A phenylalanine on one of the target's helices lies at the heart of this site, with other hydrophobic side chains beside it and aspartates around them. The target is a nucleotidyltransferase from Phnomibacter, and the binder is a helical, 90-residue minibinder.

Target sequence: MHPIIDNNKKAIIELCKQHGIASLCVFGSVLRNDFGPESDVDFLVSYVPDQSQLEKFDAFLSLKNNLEHLLKRDVDLLDAESIDNKYLRFFINQEKQLLYGEA

Starting binder: RSRREKIRAAARELRQEARKVLALFEAAESEEEAEALFEDLISKRDAYLLAQALRHERVRSAEEAKRLIRRILSMSEEEAERLVEELASQ

Backbone model:
């Protein structure tokens, strides 16, 4: 896995524990040879059950900002339950790598 | 953080997302490019709150998305907070 993830894995996991995250995966260019200095880091996120929508909004904002600060990169967070495009869901599920929780 | 502070922060983020996305729509050089942008929005990259608003309003096209985005940007702070409260109740 790219050093940007491997070197920060403990901190990423700690952020997940602090934000009501059930699982976190990486996908996209960070797992491929085309990841460069300007590339975003893509995460697929699931939230623990029984959170209100407002709690999920707050967790999204805080997690995204903290990951961007940690990684010095723009971060995309995709909510696994909000993806309506079945082709996108299929392609992410084929390439994703689990960092925290269970898929 | 209090419930009111969470709503205020989400409303600010929604407006930031709207501003960023409107700039992308205004840079689009064709209707095809604008519709591709709209399809990317529904995959919810850096526009999570805006995507929730688009679903809430049942937006189905780039033109409808642009109208909602302009409406969001014209809202007062209190109006944007009220929209977030509606989104949070879904």
């Amino acid at each position: 896995m790219h050093p940007i993830i491997d070197n920060n894995k403990k901190a990423i996991i700690e952020l997940c524990k602090q934000h009501g995250i059930a699982s976190l995966c990486v996908f996209g260019s960070v797992l491929r040879n085309d990841f460069g200095p300007e590339s975003d880091v893509d995460f697929l996120v699931s939230y623990v059950p029984d959170q209100s929508q407002l709690e999920k909004f707050d967790a999204f904002l805080s997690l995204k900002n903290n990951l961007e600060h940690l990684l010095k990169r723009d971060v995309d967070l995709l909510d696994a339950e909000s993806i309506d495009n079945k082709y996108l869901r299929f392609f992410i599920n084929q390439e994703k790598q689990l960092l925290y929780g269970e898929a | 953080r209090s419930r009111r502070e969470k709503i205020r922060a989400a409303a600010r983020e929604l407006r930031q997302e709207a501003r960023k996305v409107l700039a992308l729509f205004e840079a689009a050089e064709s209707e095809e490019e604008a519709e591709a942008l709209f399809e990317d929005l529904i995959s919810k990259r850096d526009a999570y709150l805006l995507a929730q608003a688009l679903r809430h309003e049942r937006v189905r096209s780039a033109e409808e998305a642009k109208r909602l985005i302009r409406r969001i940007l014209s809202m007062s702070e209190e109006e944007a907070e009220r929209l977030v409260e509606e989104l949070a109740s879904q």

All structures and binding effects here are computed, and none has been measured. That phenylalanine is target F57, which the binder meets with helices 3 and 5, while helix 1 runs past target L54, D58 and L61. Each step mutates the parent, meaning the best binder so far.

## Step 1: I7V

Problem: Binder I7, in helix 1, rests against target L54. What does shortening it with I7V do?

Solution: Predicted affinity is about the same, and the parent stays. Valine still reaches target L54, so the extra carbon seems dispensable.

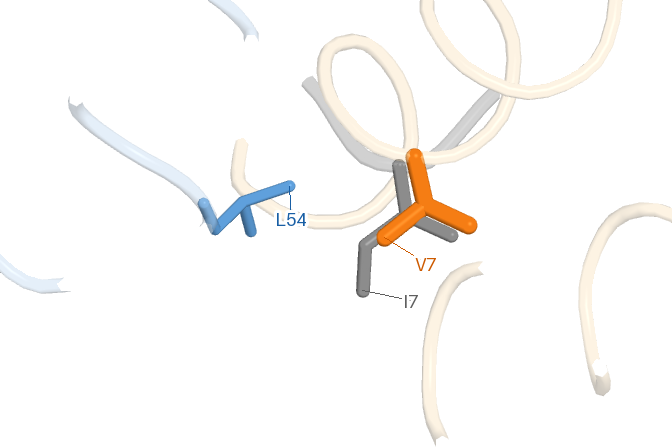
I7V beside target L54, with the old side chain gray, the new one orange and the target blue. Throughout, dashed lines are the polar contacts of just the one model drawn; the text follows the consensus of the predictions, so the two can differ.

## Step 2: K44R

Problem: K44, in the binder loop before helix 3, only grazes target L78. How does K44R fare?

Solution: Predicted binding hardly changes, so K44 remains. Arginine keeps both the positive charge and the marginal contact.

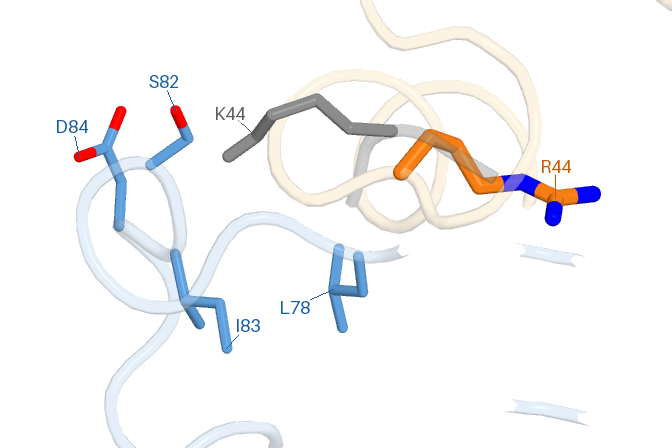
K44R with target L78, S82, I83 and D84.

## Step 3: R1M, R45Q, L87I

Problem: Binder R1 forms a salt bridge with target D58, loop residue R45 pairs with target D42 and D76, and L87 in helix 5 touches target F57. What follows from R1M, R45Q and L87I?

Solution: Predicted affinity decreases sharply, and no reliable complex emerges. Neutralizing arginines that face aspartates is a plausible cause, though no mutation is isolated.

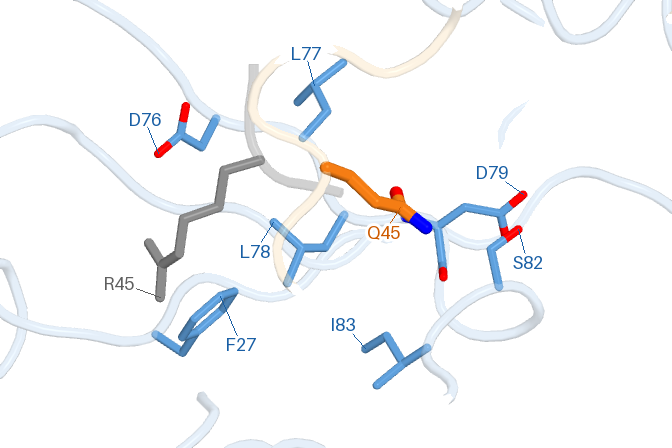
R45Q near target D76, L77 and L78.

## Step 4: E17A, D46E, Y48I

Problem: Binder E17 brushes target F60, D46 sits near the like charge of target D76, and Y48 in helix 3 lies against target F57 and F60. What do E17A, D46E and Y48I do?

Solution: Predicted binding is far weaker, with the binder's placement uncertain. Isoleucine may be a poor substitute for a ring among rings, while glutamate leaves the charge repulsion unresolved.

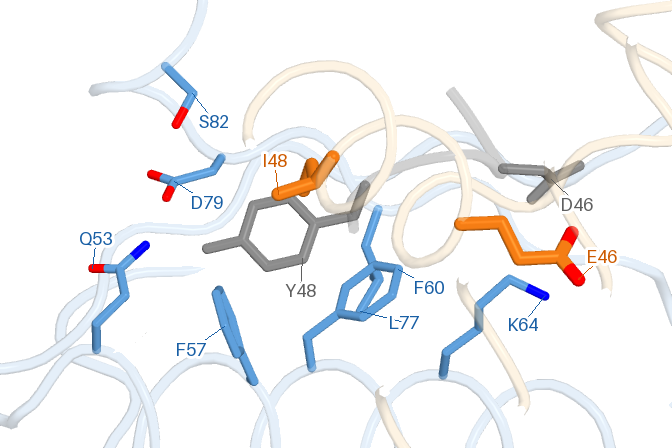
Y48I and D46E, overlaid on the parent's pose, near target F57, F60 and D79.

## Step 5: A10V

Problem: A10, in binder helix 1, makes only faint contact with target L61. What happens with the bulkier A10V?

Solution: Predicted affinity increases, and this variant becomes the parent. Valine reaches target F57, probably burying more of the ring than alanine's methyl group can.

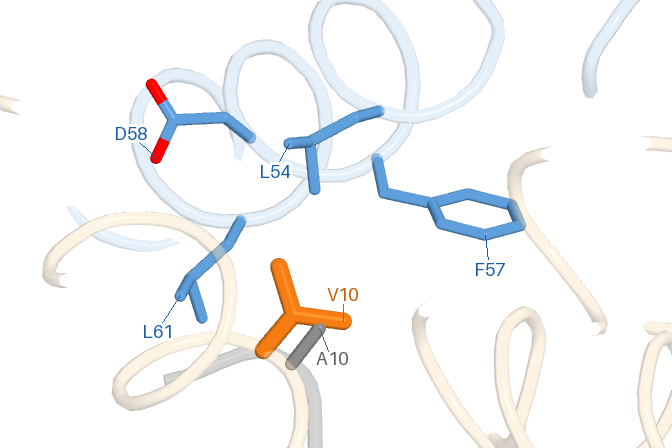
A10V among target L54, F57, D58 and L61.

## Step 6: E13D

Problem: One turn along, binder E13 leans on target L61. E13D keeps the charge on a shorter chain. Does length matter?

Solution: Predicted binding is weaker, so E13 stays. D13 still touches target L61, as binder V10 and L49 now do, and binder D46 loses a like-charge approach to target D40. These contacts do not explain the decline.

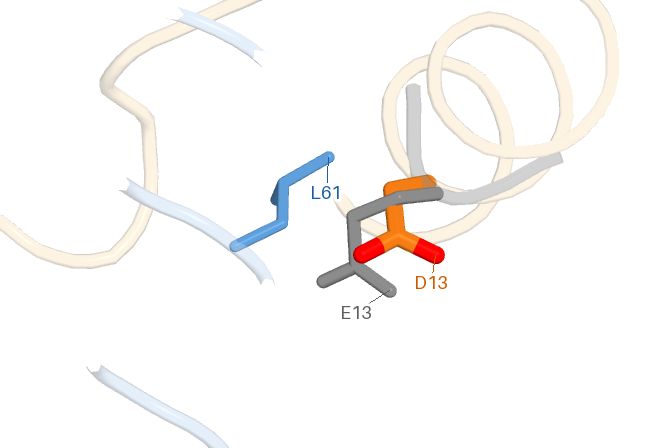
E13D beside target L61.

## Step 7: A9R, L49Y, Q52H

Problem: Binder A9 in helix 1 scarcely reaches target L61, while L49 and Q52 in helix 3 sit against target F57. What comes of A9R, L49Y and Q52H?

Solution: Predicted affinity increases greatly, and all three mutations enter the parent. R9 forms a salt bridge with target D58, lies along target L61 and hydrogen-bonds to target S62. Y49 meets the rings of target F57 and F60 and hydrogen-bonds to the target backbone at F57 and L61. H52 keeps the contact with target F57, and binder D46 is no longer close to target D40. Charge pairing and aromatic packing may both contribute.

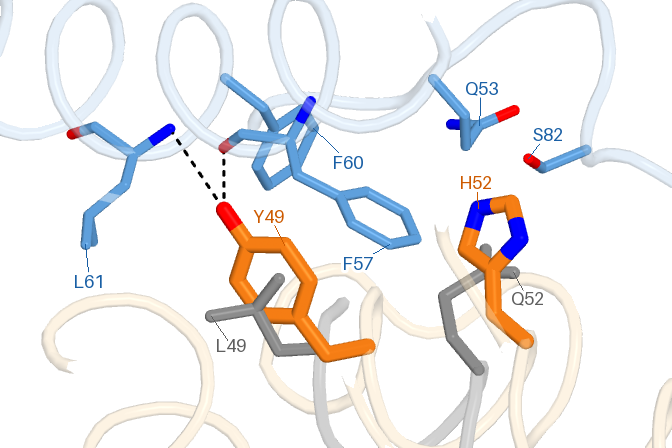
L49Y and Q52H with target F57, F60 and L61.

## Step 8: R3E, I7V, R45E

Problem: Binder R3 and I7 touch target L54, and R45 now pairs with target D42 while resting on target L78. How do R3E, I7V and R45E play out?

Solution: Predicted binding is much weaker, and the model finds no convincing arrangement. Since I7V alone is neutral in step 1, suspicion falls on the charge reversals near an acidic surface.

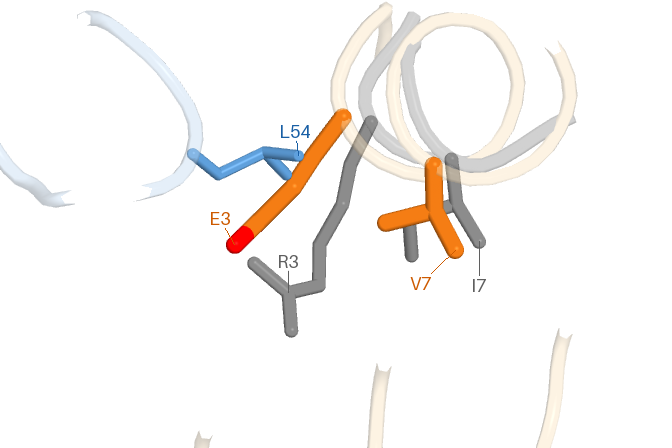
R3E and I7V, overlaid on the parent's pose, beside target L54.

## Step 9: S43G, R45E, R60E

Problem: Binder S43 in helix 2 skims target L88, R45 pairs with target D42, and loop residue R60 has no lasting target contact. What do S43G, R45E and R60E bring?

Solution: A large decrease in predicted affinity follows, without a dependable pose. R45E is shared with step 8, although glycine could also loosen the helix end.

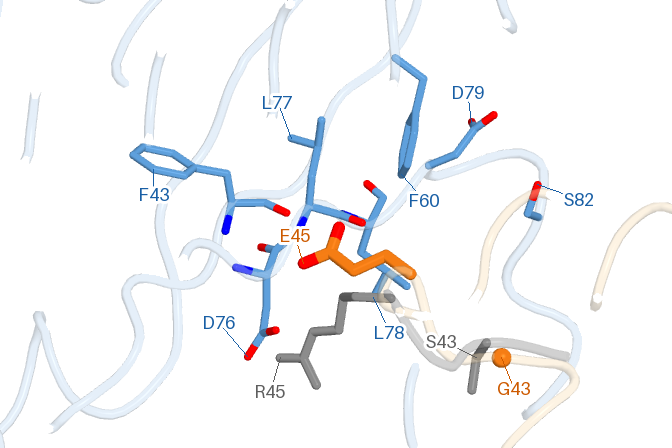
R45E and S43G, overlaid on the parent's pose, near target D76, L78 and S82.

## Step 10: I42K, A51G, K66I

Problem: Binder I42 in helix 2 lightly touches target D84, while A51 in helix 3 and K66 in helix 4 make no consistent target contact. What is the effect of I42K, A51G and K66I?

Solution: Predicted affinity holds level, and the parent is retained. K42 only brushes target S82 and D84. Binder K44 gains packing and a hydrogen bond to the backbone at target S82, with no evident net benefit.

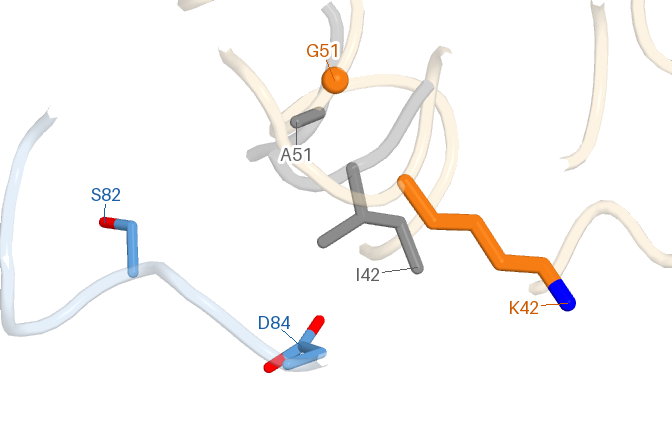
I42K and A51G with target S82 and D84.

## Step 11: K6Y, I42Q, Y48R

Problem: Binder K6 lies across target L54 and D58 and pairs with target E55. I42 is peripheral, while Y48 contacts target F57 and F60 and hydrogen-bonds to target D79. What about K6Y, I42Q and Y48R?

Solution: Predicted binding is far weaker, leaving no trustworthy structure. Losing lysine's salt bridge and putting a charge against the phenylalanines could each be costly.

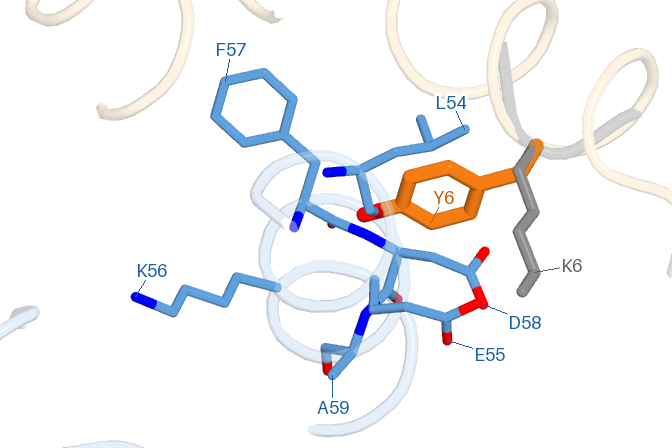
K6Y, overlaid on the parent's pose, near target L54, E55 and D58.

## Step 12: R45E

Problem: Binder R45 links the loop to target D42 and L78. What does R45E do alone?

Solution: Predicted affinity decreases steeply, and the binder cannot be placed confidently. Glutamate is probably repelled by target D42 and D76. This mutation could suffice to explain steps 8 and 9, though that does not clear its companions.

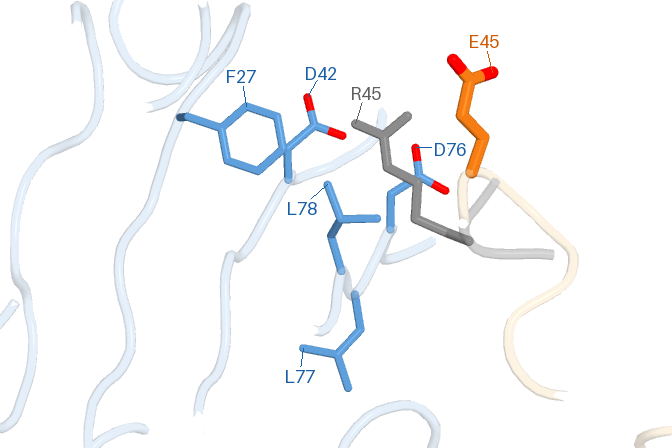
R45E, overlaid on the parent's pose, with target D42, D76 and L78.

## Step 13: R9Q

Problem: Binder R9 engages target D58, L61 and S62. How does the polar but uncharged R9Q compare?

Solution: Predicted binding is weaker. Glutamine loses the salt bridge and hydrogen bond and only grazes target L61, which suggests that arginine's reach and charge supply part of the gain in step 7.

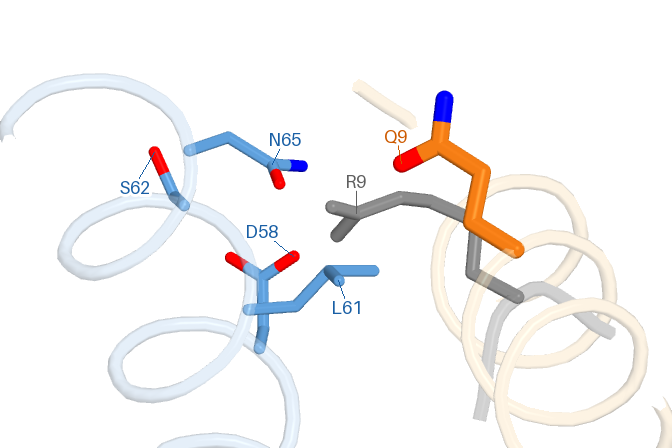
R9Q with target D58, L61, S62 and N65.

## Step 14: K6H, R9K, E13V

Problem: Along binder helix 1, K6 pairs with target E55, R9 pairs with target D58, and E13 touches target L61. Where do K6H, R9K and E13V lead?

Solution: Predicted affinity decreases greatly, with no settled pose. Histidine is mostly neutral, lysine has less hydrogen-bonding capacity than arginine, and valine is short, so several losses may add up.

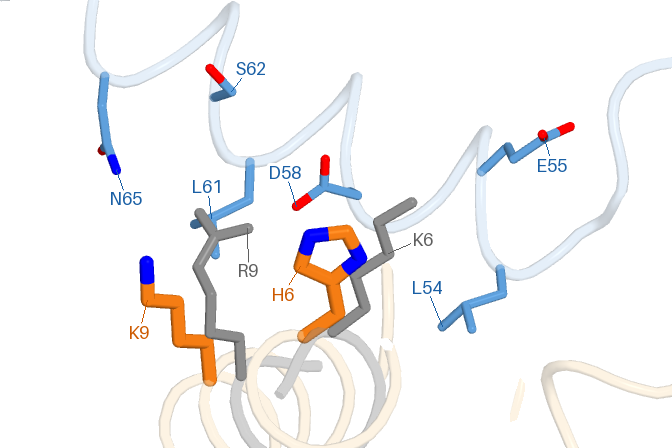
K6H and R9K near target E55, D58 and S62.

## Step 15: I42L, Y49F, A88K

Problem: Binder I42 skims target D84, Y49 hydrogen-bonds to the target backbone, and A88 in helix 5 nestles against target L54 and F57. What results from I42L, Y49F and A88K?

Solution: Predicted binding is much weaker, and the complex is uncertain. Phenylalanine lacks tyrosine's hydroxyl, and lysine may crowd a hydrophobic spot, but their effects cannot be separated.

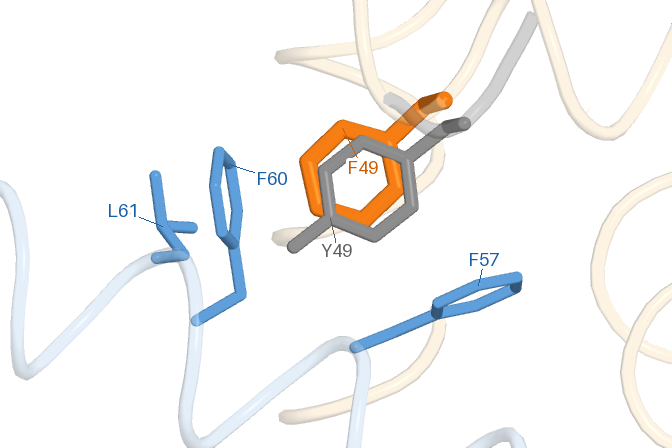
Y49F with target F57, F60 and L61.

## Step 16: H52M, R55L, L87I

Problem: Binder H52 and L87 touch target F57, while R55 in helix 3 pairs with target D84 and hydrogen-bonds to the backbone of target S82. How do H52M, R55L and L87I fare?

Solution: The decrease in predicted affinity is large, and no pose is reliable. Leucine cannot make arginine's polar contacts, and packing around target F57 may suffer too.

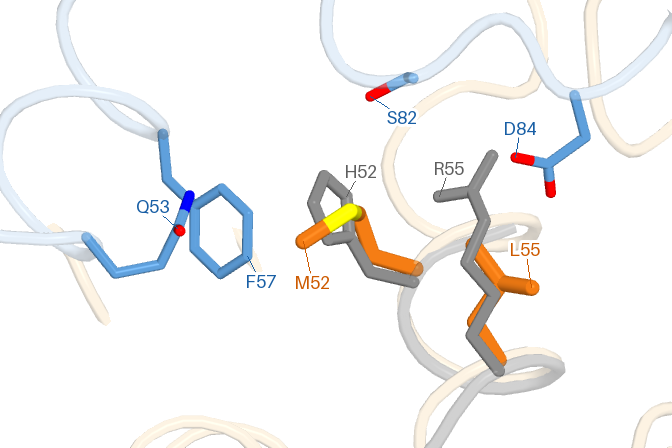
R55L and H52M, overlaid on the parent's pose, with target F57, S82 and D84.

## Step 17: Y48R, H52R, L87M

Problem: Binder Y48, H52 and L87 all border target F57. What happens with Y48R, H52R and L87M?

Solution: Predicted binding is far weaker, with no clear docking geometry. Trading rings for neighboring positive charges probably suits this hydrophobic patch poorly, despite the acids around it.

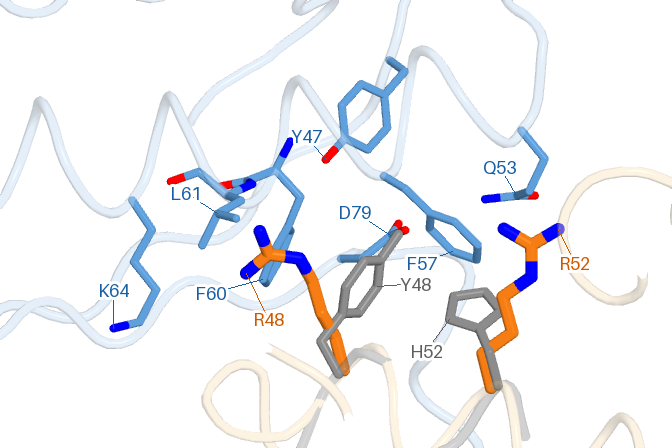
Y48R and H52R, overlaid on the parent's pose, near target F57, F60 and D79.

## Step 18: R45N, Y48V, L87I

Problem: Binder R45 pairs with target D42, Y48 spans target F57, F60 and D79, and L87 meets target F57. What do R45N, Y48V and L87I change?

Solution: Predicted affinity decreases, though a pose survives. N45 rests on target L77 and L78 and hydrogen-bonds to the former's backbone, perhaps partly offsetting the lost salt bridge. V48 retains only target F60, I87 still touches target F57, and binder R55 loses its pairing with target D84. The modelled complex can thus form without R45 or Y48, and L87I alone is unlikely to explain steps 3 and 16.

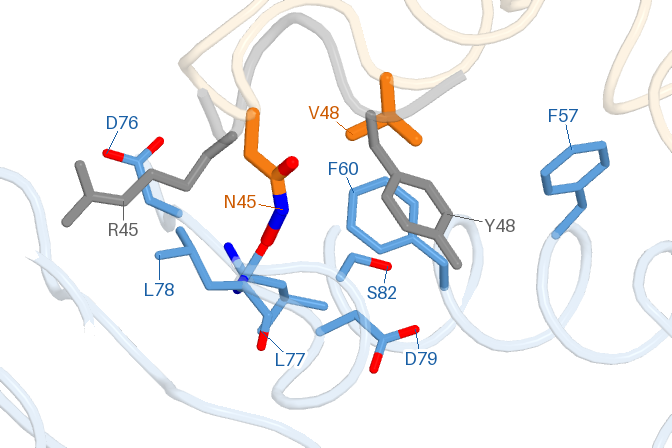
R45N and Y48V with target F57, F60, L77 and L78.

## Step 19: R45Y, Y49R, A88V

Problem: Binder R45 faces target D42, Y49 lies against target F57 and F60, and A88 touches target L54 and F57. What follows from R45Y, Y49R and A88V?

Solution: Predicted binding is much weaker, and the binder's position is unresolved. A lost salt bridge, a charge among aromatic rings and added bulk at position 88 are all possible causes.

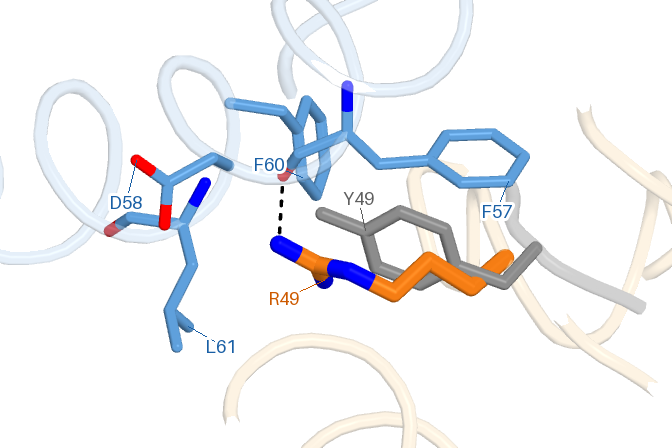
Y49R with target F57, D58, F60 and L61.

## What the target wants

The best design is the parent from step 7, carrying A9R, A10V, L49Y and Q52H. Its interface is confidently modelled, and its predicted binding is far stronger than that of the starting binder.

Final binder: RSRREKIRRVARELRQEARKVLALFEAAESEEEAEALFEDLISKRDAYYLAHALRHERVRSAEEAKRLIRRILSMSEEEAERLVEELASQ

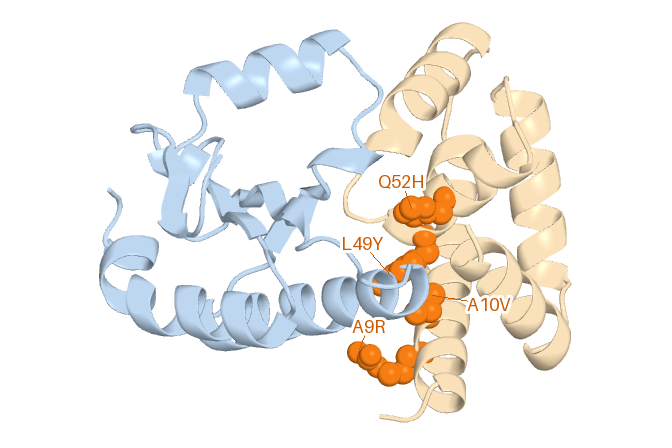
The final complex, with the target pale blue, the binder pale orange and side chains that differ from the start as orange spheres.

The predictions favor enclosing target F57 and F60 with hydrophobic and aromatic side chains. On the binder, that means valine at 10, tyrosines at 48 and 49 that both pack and hydrogen-bond, and H52, L87 and a small A88 alongside. Of these, only V10 is tested alone.

Around that core, they favor positive charges that reach the target's acids. Binder R9 at target D58 and R45 at target D42 have support from single mutations, while the case for K6 at target E55 and R55 at target D84 rests on contacts and combined mutations. At binder position 13, glutamate is preferred to aspartate.

The clearest thing to avoid is a negative charge at binder position 45. Arginine at 48, 49 or 52 and larger residues at 88 also appear only in variants with much weaker predicted binding, though always alongside other mutations.